Student: Which surface of this bacterial DUF4426 domain-containing protein does the helical minibinder cover?

Target: MNTSRILCFLFLCMYSKVTPAAQYLDHGEHRIHYTTFSSMIIPPDVAKAHNIVRSEQRVILNLSVLKLDQSIPVLISGHVTNLLNQRFKLTFNEVVESDALYYLAHHQALEHDTLRYDILVKLTTDEAVPIKFLRRYD

Starting binder: EEEEEEERRRFLRRQYGFIFRILPRLRPRFSSKEKEKYYDEVVRRFRKSIEDEEIFEEFKEMLREALE

A model of the two together, with the target as the first chain:
Amino acid sequence: MNTSRILCFLFLCMYSKVTPAAQYLDHGEHRIHYTTFSSMIIPPDVAKAHNIVRSEQRVILNLSVLKLDQSIPVLISGHVTNLLNQRFKLTFNEVVESDALYYLAHHQALEHDTLRYDILVKLTTDEAVPIKFLRRYD
Amino acid sequence: EEEEEEERRRFLRRQYGFIFRILPRLRPRFSSKEKEKYYDEVVRRFRKSIEDEEIFEEFKEMLREALE
Repeated sequence: MNTSRILCFLFLCMYSKVTPAAQYLDHGEHRIHYTTFSSMIIPPDVAKAHNIVRSEQRVILNLSVLKLDQSIPVLISGHVTNLLNQRFKLTFNEVVESDALYYLAHHQALEHDTLRYDILVKLTTDEAVPIKFLRRYD
Repeated sequence: EEEEEEERRRFLRRQYGFIFRILPRLRPRFSSKEKEKYYDEVVRRFRKSIEDEEIFEEFKEMLREALE
């Protein structure tokens, strides 16, 4: 049955419409910022404190959720899928800095890979926000 | 134009807040040479992630300030 593959293809076509500059999502009173960056920019002591291996192939995914411009705690889950359709679960660690909350996950990205991110942010009760985007690693 | 600069800075603080919040903790641990090397590395890695030239210039200025 190819119905799920057709839906996945249509979903990928939706991803192709998202610009590389779109790094936040608005949902009602909430704004969800998401950023990817090389693990090499994290200072070694910070990386060690969060069990992050610094390497040229390791990427950090950072989310922060604001409600009316203030950080709030959330539950986050997700996966990243590479060009070989290998799927890796994202584990998010909460980091508190003064009046802000950040959620960090890390994953491998090989040179010339394209990764599909599928993230679900549960705000409260029955409210959940899907975040889906692509990143190329050239 | 000051209002536009503050809007760019507010965006950058929200989008890259983790980076800009942890960097002042590094200031006492880095020599001037280590700060320069770190600045250059971060700028190099973010060049393609921030396509808007005005935003990127502001990012560099904020990064310099955070390391000073």

Tutor: Mostly a face of strands. The binder's first helix runs from the target's Tyr24, past polar His33 and Thr35, to Phe37, Tyr102 and Leu104, while its second helix covers the target's Ile41. All structures and binding effects here are computed, not measured.

Student: What about isoleucine in place of the binder's Phe11?

Tutor: Phe11 rests against the target's Tyr24. Predicted affinity is much lower, and no reliable pose emerges. A branched side chain may replace ring-to-ring packing poorly.

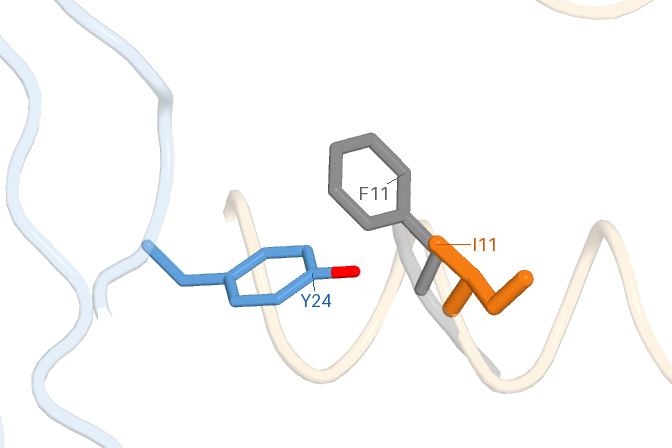
Isoleucine in place of Phe11 near target Tyr24, with the old side chain gray, the new orange and target residues blue. In every panel, a dashed line is a polar contact in that particular model; the text counts only contacts that most of the models share.

Student: And glycine in place of Arg14, asparagine in place of Arg21 and glutamate in place of Ser32?

Tutor: On the target, Arg14 pairs with Asp69 but sits near positive Arg31, Arg21 binds Asp99 and Tyr102, and Ser32 has no steady partner. Predicted affinity is higher, making this the running best. Asn21 keeps the Tyr102 hydrogen bond, and the binder's Arg10 takes over Asp69. Relieved repulsion may help, though no mutation is isolated.

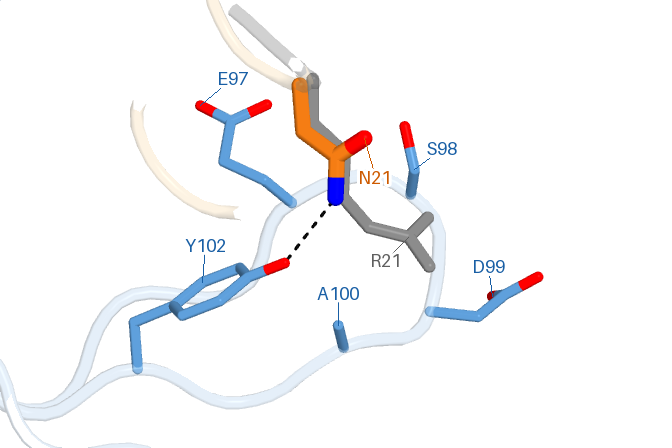
Asparagine in place of Arg21, with target Ser98, Asp99 and Tyr102.

Student: Histidine in place of both Gln15 and Phe18?

Tutor: Gln15 hydrogen-bonds to the target's Gln23, His33, Tyr34 and Thr35; Phe18 packs against its Phe37, Ile42, Tyr102 and Leu104. Predicted affinity is far lower, with no dependable pose. Either the polar network or the hydrophobic packing could be suffering.

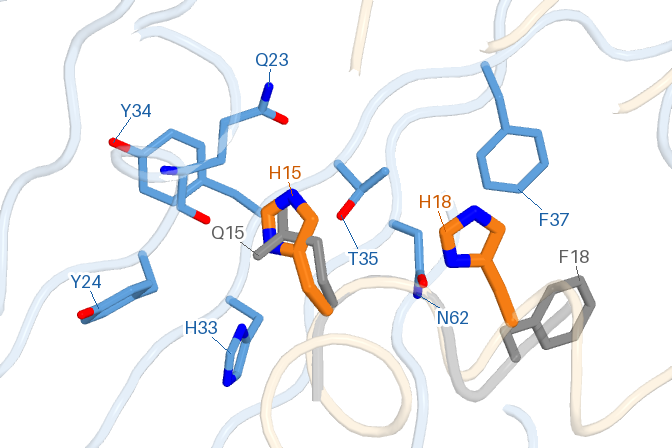
Histidine in place of Gln15 and Phe18, overlaid on the earlier pose, with target His33, Thr35 and Phe37.

Student: Tyrosine in place of Phe11, with threonine in place of Val42?

Tutor: Phe11 touches target Tyr24 and His33, and Val42 touches Ile41. Predicted affinity is about the same, so the running best stands. Tyr24 and Ile41 stay covered, probably because both shapes are largely preserved.

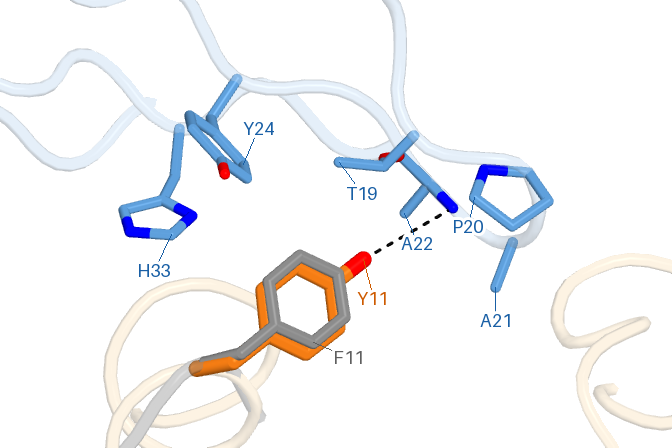
Tyrosine in place of Phe11, with target Tyr24 and His33.

Student: What if glutamate goes in place of Phe11?

Tutor: That removes the ring from those same neighbours, and predicted affinity is lower. Glu11 forms a salt bridge with target Arg31, but the binder's Gln15 loses hydrogen bonds. The charge pair apparently cannot compensate.

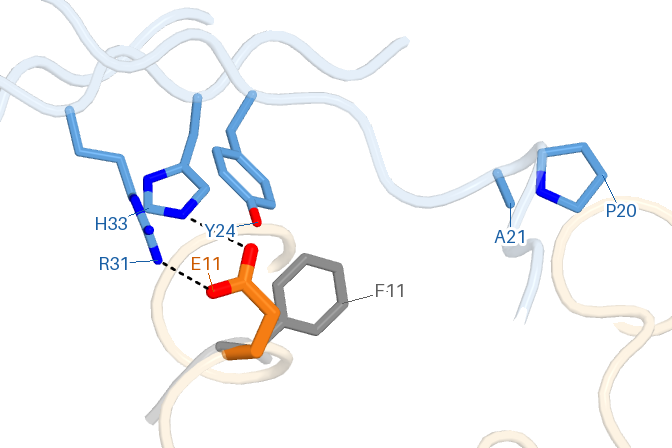
Glutamate in place of Phe11, with target Tyr24, Arg31 and His33.

Student: Asparagine in place of Gln15, and aspartate in place of Ser49?

Tutor: Gln15 holds that hydrogen-bond network, while Ser49 only grazes target Gln23. This mutant's predicted affinity is much higher, and it becomes the running best. The shorter amide still bonds to the target's His33, Thr35 and the backbone of Gln23 and Tyr34, while Asp49 pairs with Arg135. Either mutation could account for the gain.

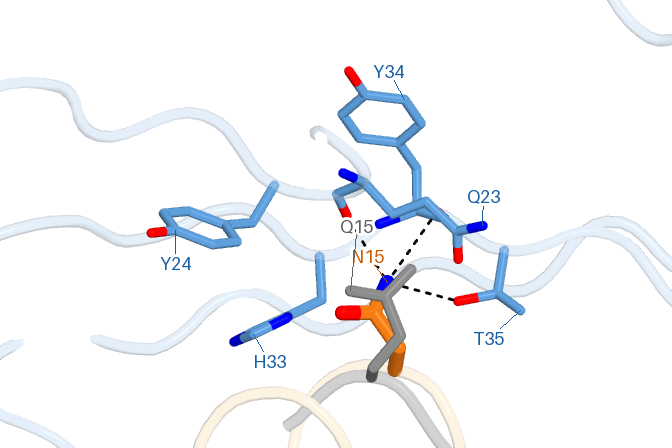
Asparagine in place of Gln15, with target Gln23, His33, Tyr34 and Thr35.

Student: Glutamine in place of Gly14, threonine in place of Asn15 and histidine in place of Arg45?

Tutor: Gly14 skims target His33, Asn15 makes the bonds just described, and Arg45 pairs with target Glu56. Predicted affinity comes out far lower. Gln14 reaches His33, but Thr15 retains only the His33 hydrogen bond, and the Glu56 bridge disappears. Those losses plausibly outweigh the new contacts.

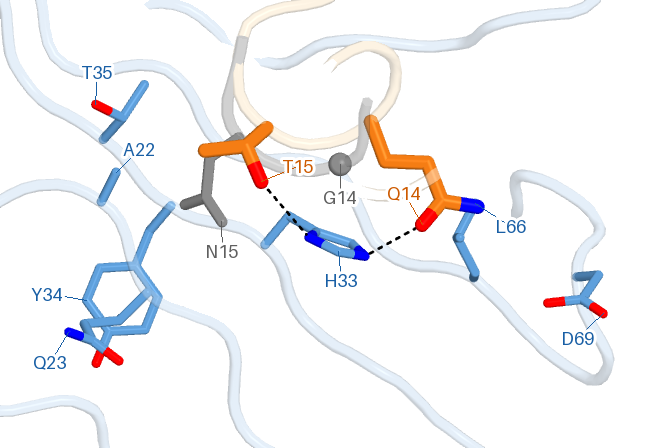
Threonine in place of Asn15 and glutamine in place of Gly14, with target His33, Thr35 and Leu66.

Student: Methionine in place of Phe18?

Tutor: Phe18 lies against target Ile42, Glu97, Tyr102 and Leu104. Predicted affinity is lower. Met18 keeps only Tyr102 and Leu104, and the binder's Asn21 loses Glu97 and Ser98. A flexible chain seems to fill this site less well than a ring.

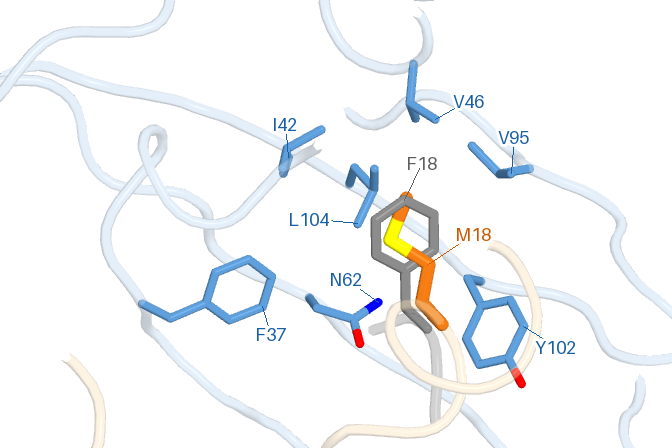
Methionine in place of Phe18, with target Ile42, Tyr102 and Leu104.

Student: And methionine in place of Phe30?

Tutor: This loop residue has no lasting target contact. Predicted affinity is higher, and the mutant is the new running best. Met30 has none either. The binder's Ile55 now touches target Lys17, but the contacts offer no clear explanation.

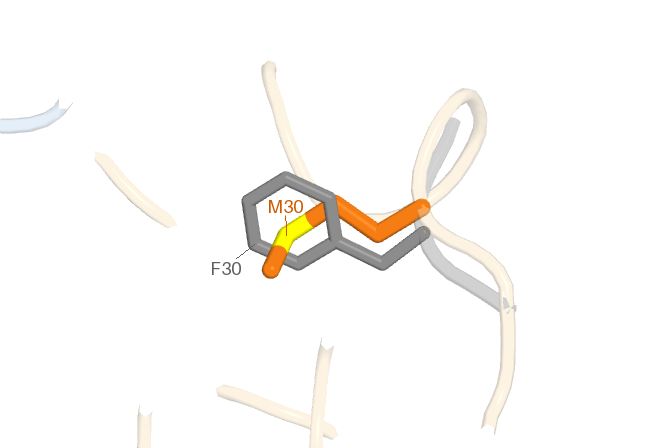
Methionine in place of Phe30, with no target residue close enough to draw.

Student: Methionine in place of Arg8, plus tryptophan in place of Tyr16?

Tutor: Arg8 has no steady target partner; Tyr16 leans on target Ala22 and Thr35. Much lower predicted affinity follows. Trp16 keeps both neighbours, but the binder's Phe18 loses Ile42 and its Ile55 loses Lys17. The larger ring may shift the binder, though Met8 could also matter.

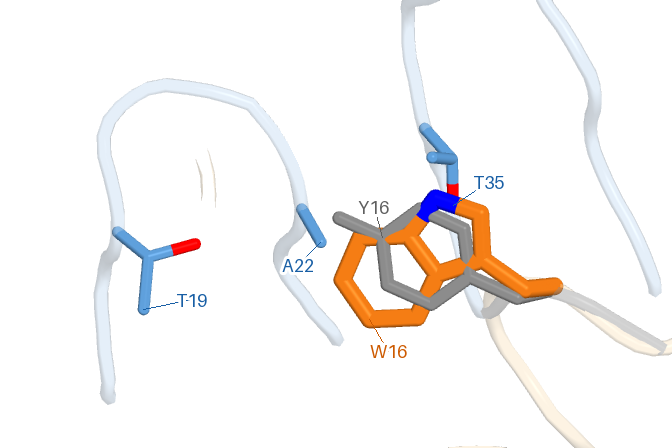
Tryptophan in place of Tyr16, with target Ala22 and Thr35.

Student: Tryptophan in place of Phe18, and alanine in place of Ile22?

Tutor: Phe18 fills its hydrophobic site, now including target Val95, and Ile22 meets target Pro43 and Glu97. Predicted affinity is far lower. Trp18 adds Phe37 and Val46 but loses Val95, while Ala22 loses Pro43. Crowding at one position or a gap at the other could be responsible.

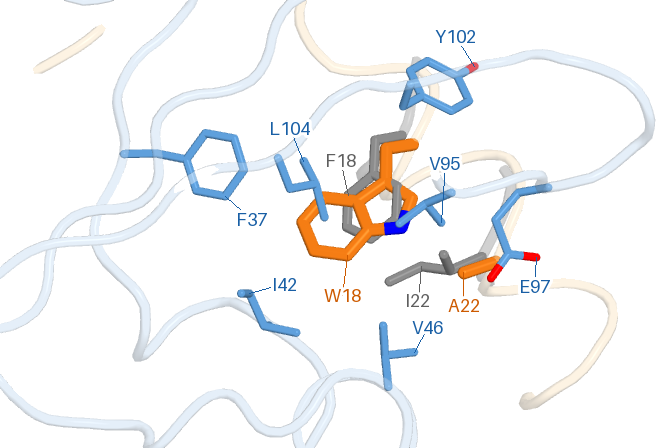
Tryptophan in place of Phe18 and alanine in place of Ile22, with target Phe37, Val46 and Tyr102.

Student: Arginine in place of Phe11, methionine in place of Phe18 and glutamine in place of Arg25?

Tutor: Phe11 now covers target Val18, Ala22 and Tyr24, Phe18 sits as before, and Arg25 pairs with target Glu97. Together they give much lower predicted affinity. Arg11 keeps only Tyr24, Met18 again loses packing, and the salt bridge becomes a hydrogen bond. The costs probably accumulate.

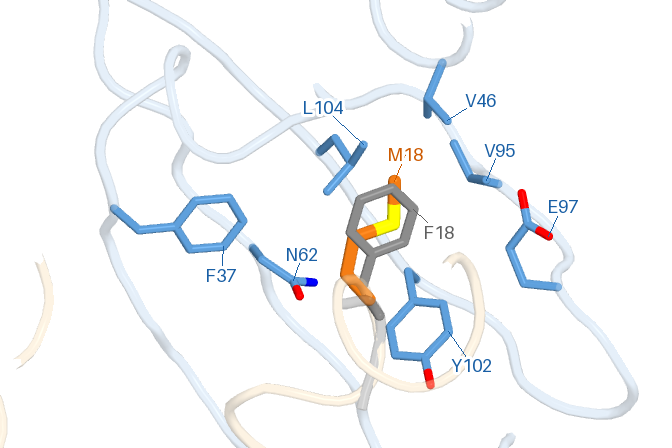
Methionine in place of Phe18, with target Val95, Tyr102 and Leu104.

Student: Isoleucine in place of Leu26?

Tutor: Leu26 touches target Pro43 and Val46. Predicted affinity is essentially unchanged, and the running best stays. Ile26 keeps only Pro43, suggesting the Val46 contact is dispensable.

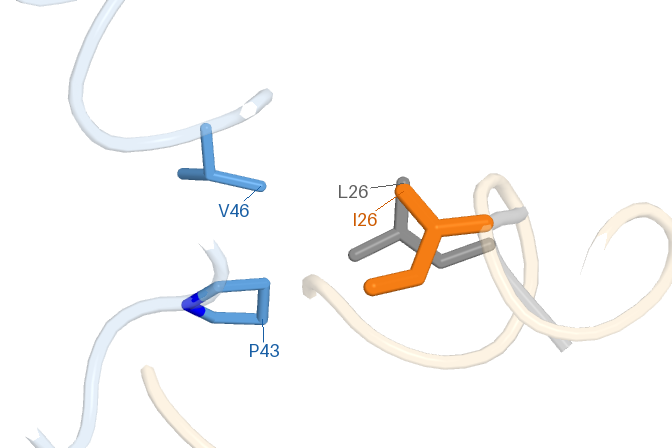
Isoleucine in place of Leu26, with target Pro43 and Val46.

Student: Isoleucine in place of Phe11, alanine in place of Ile22 and proline in place of Glu53?

Tutor: Phe11 covers the target's Tyr24 patch, Ile22 reaches its Pro43, and Glu53 has no steady partner. Predicted affinity is lower. The Val18 and Pro43 contacts from these positions vanish, as do Asn15's bonds to the target backbone. Smaller side chains may seat the helix less securely.

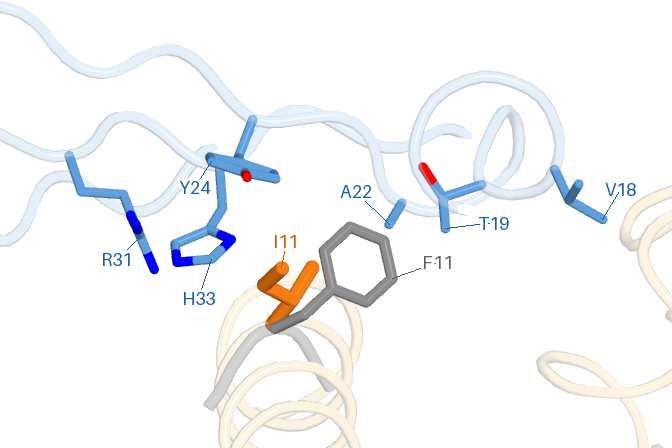
Isoleucine in place of Phe11, with target Val18, Ala22 and Tyr24.

Student: Histidine in place of Phe18, phenylalanine in place of Leu26 and tyrosine in place of Phe46?

Tutor: The originals pack around target Leu104, Pro43 and Phe37, respectively. Predicted affinity is far lower, and the pose is uncertain. Added polarity may suit these hydrophobic surfaces poorly, but the mutations cannot be separated.

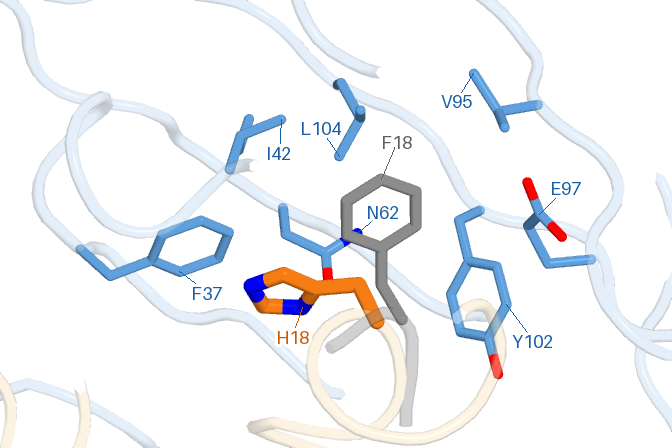
Histidine in place of Phe18, overlaid on the earlier pose, with target Ile42, Tyr102 and Leu104.

Student: Leucine in place of Phe18, arginine in place of Ile22 and phenylalanine in place of Asp52?

Tutor: Phe18 and Ile22 pack side by side near target Glu97, and Asp52 touches target Lys17. Here predicted affinity is much lower, without a trustworthy pose. Disrupted packing along the first helix is one possible cause.

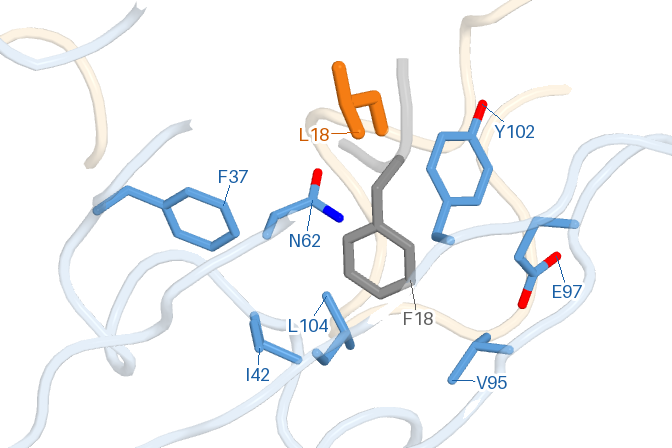
Leucine in place of Phe18, overlaid on the earlier pose, with target Val95, Tyr102 and Leu104.

Student: Isoleucine in place of both Pro24 and Leu26?

Tutor: Pro24 lacks steady target contact, while Leu26 meets Pro43 and Val46. Predicted affinity holds about level, leaving the running best in place. Ile24 gains no partner and Ile26 keeps Pro43; a few contacts lost elsewhere seem tolerable.

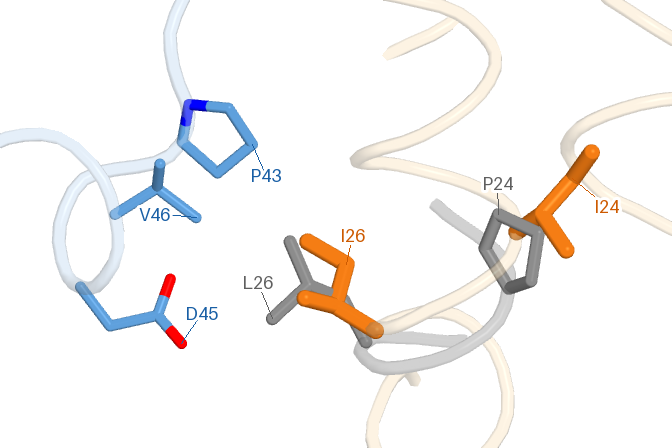
Isoleucine in place of Pro24 and Leu26, with target Pro43 and Val46.

Student: Asparagine in place of Phe11, methionine in place of Tyr16 and phenylalanine in place of Asp49?

Tutor: The rings cover target Val18, Ala22, Tyr24 and Thr35, and Asp49 pairs with target Arg135. Predicted affinity is far lower. Asn11 hydrogen-bonds to target Arg31, but Met16 makes only glancing contact and Phe49 cannot form the salt bridge. Lost packing and charge pairing probably both contribute.

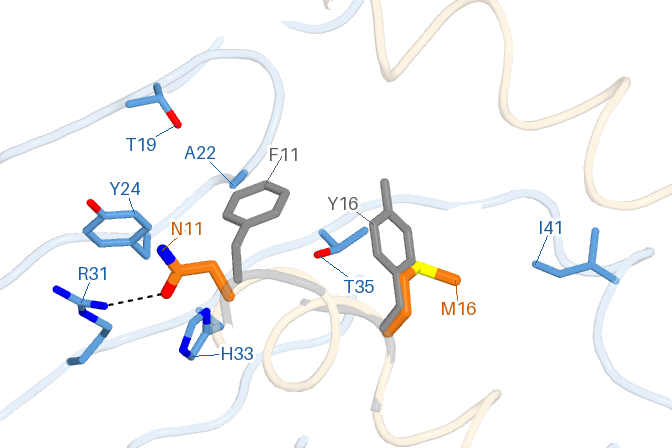
Asparagine in place of Phe11 and methionine in place of Tyr16, with target Tyr24, Arg31 and Thr35.

Student: Which design is best overall?

Tutor: The one carrying Gly14, Asn15, Asn21, Met30, Glu32 and Asp49, with predicted affinity far higher than at the start.

Final binder: EEEEEEERRRFLRGNYGFIFNILPRLRPRMSEKEKEKYYDEVVRRFRKDIEDEEIFEEFKEMLREALE

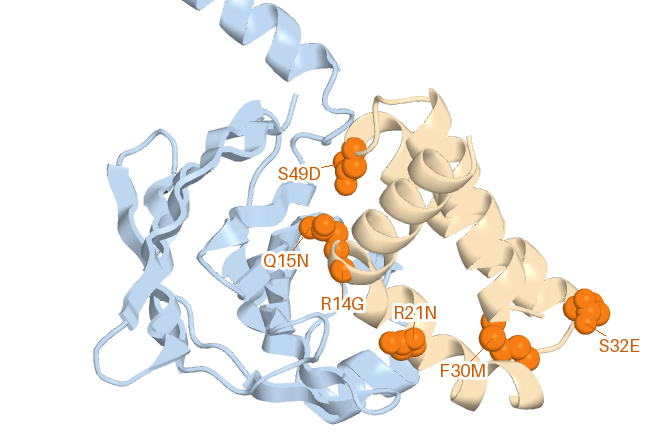
The final complex, target pale blue and binder pale orange, with side chains that differ from the start as orange spheres.

Student: So what does this target want from a binder?

Tutor: The predictions favor phenylalanine at binder position 18, against target Ile42, Val95, Tyr102 and Leu104, and phenylalanine or tyrosine at 11, against Tyr24. Between them, position 15 suits an amide that hydrogen-bonds to the target's His33, Thr35 and strand backbone.

The binder's Tyr16, Ile19, Ile22, Val42 and Phe46 extend the packing, and position 26 accepts leucine or isoleucine. Its Arg25, Arg45 and Asp49 complement the target's Glu97, Glu56 and Arg135, though none is tested alone.

The predictions argue against nonaromatic side chains at 11 and against replacing Phe18. More tentatively, since the evidence comes from combined mutations, they disfavor threonine or histidine at 15, tryptophan at 16, alanine at 22, and an arginine at 14 beside the target's Arg31.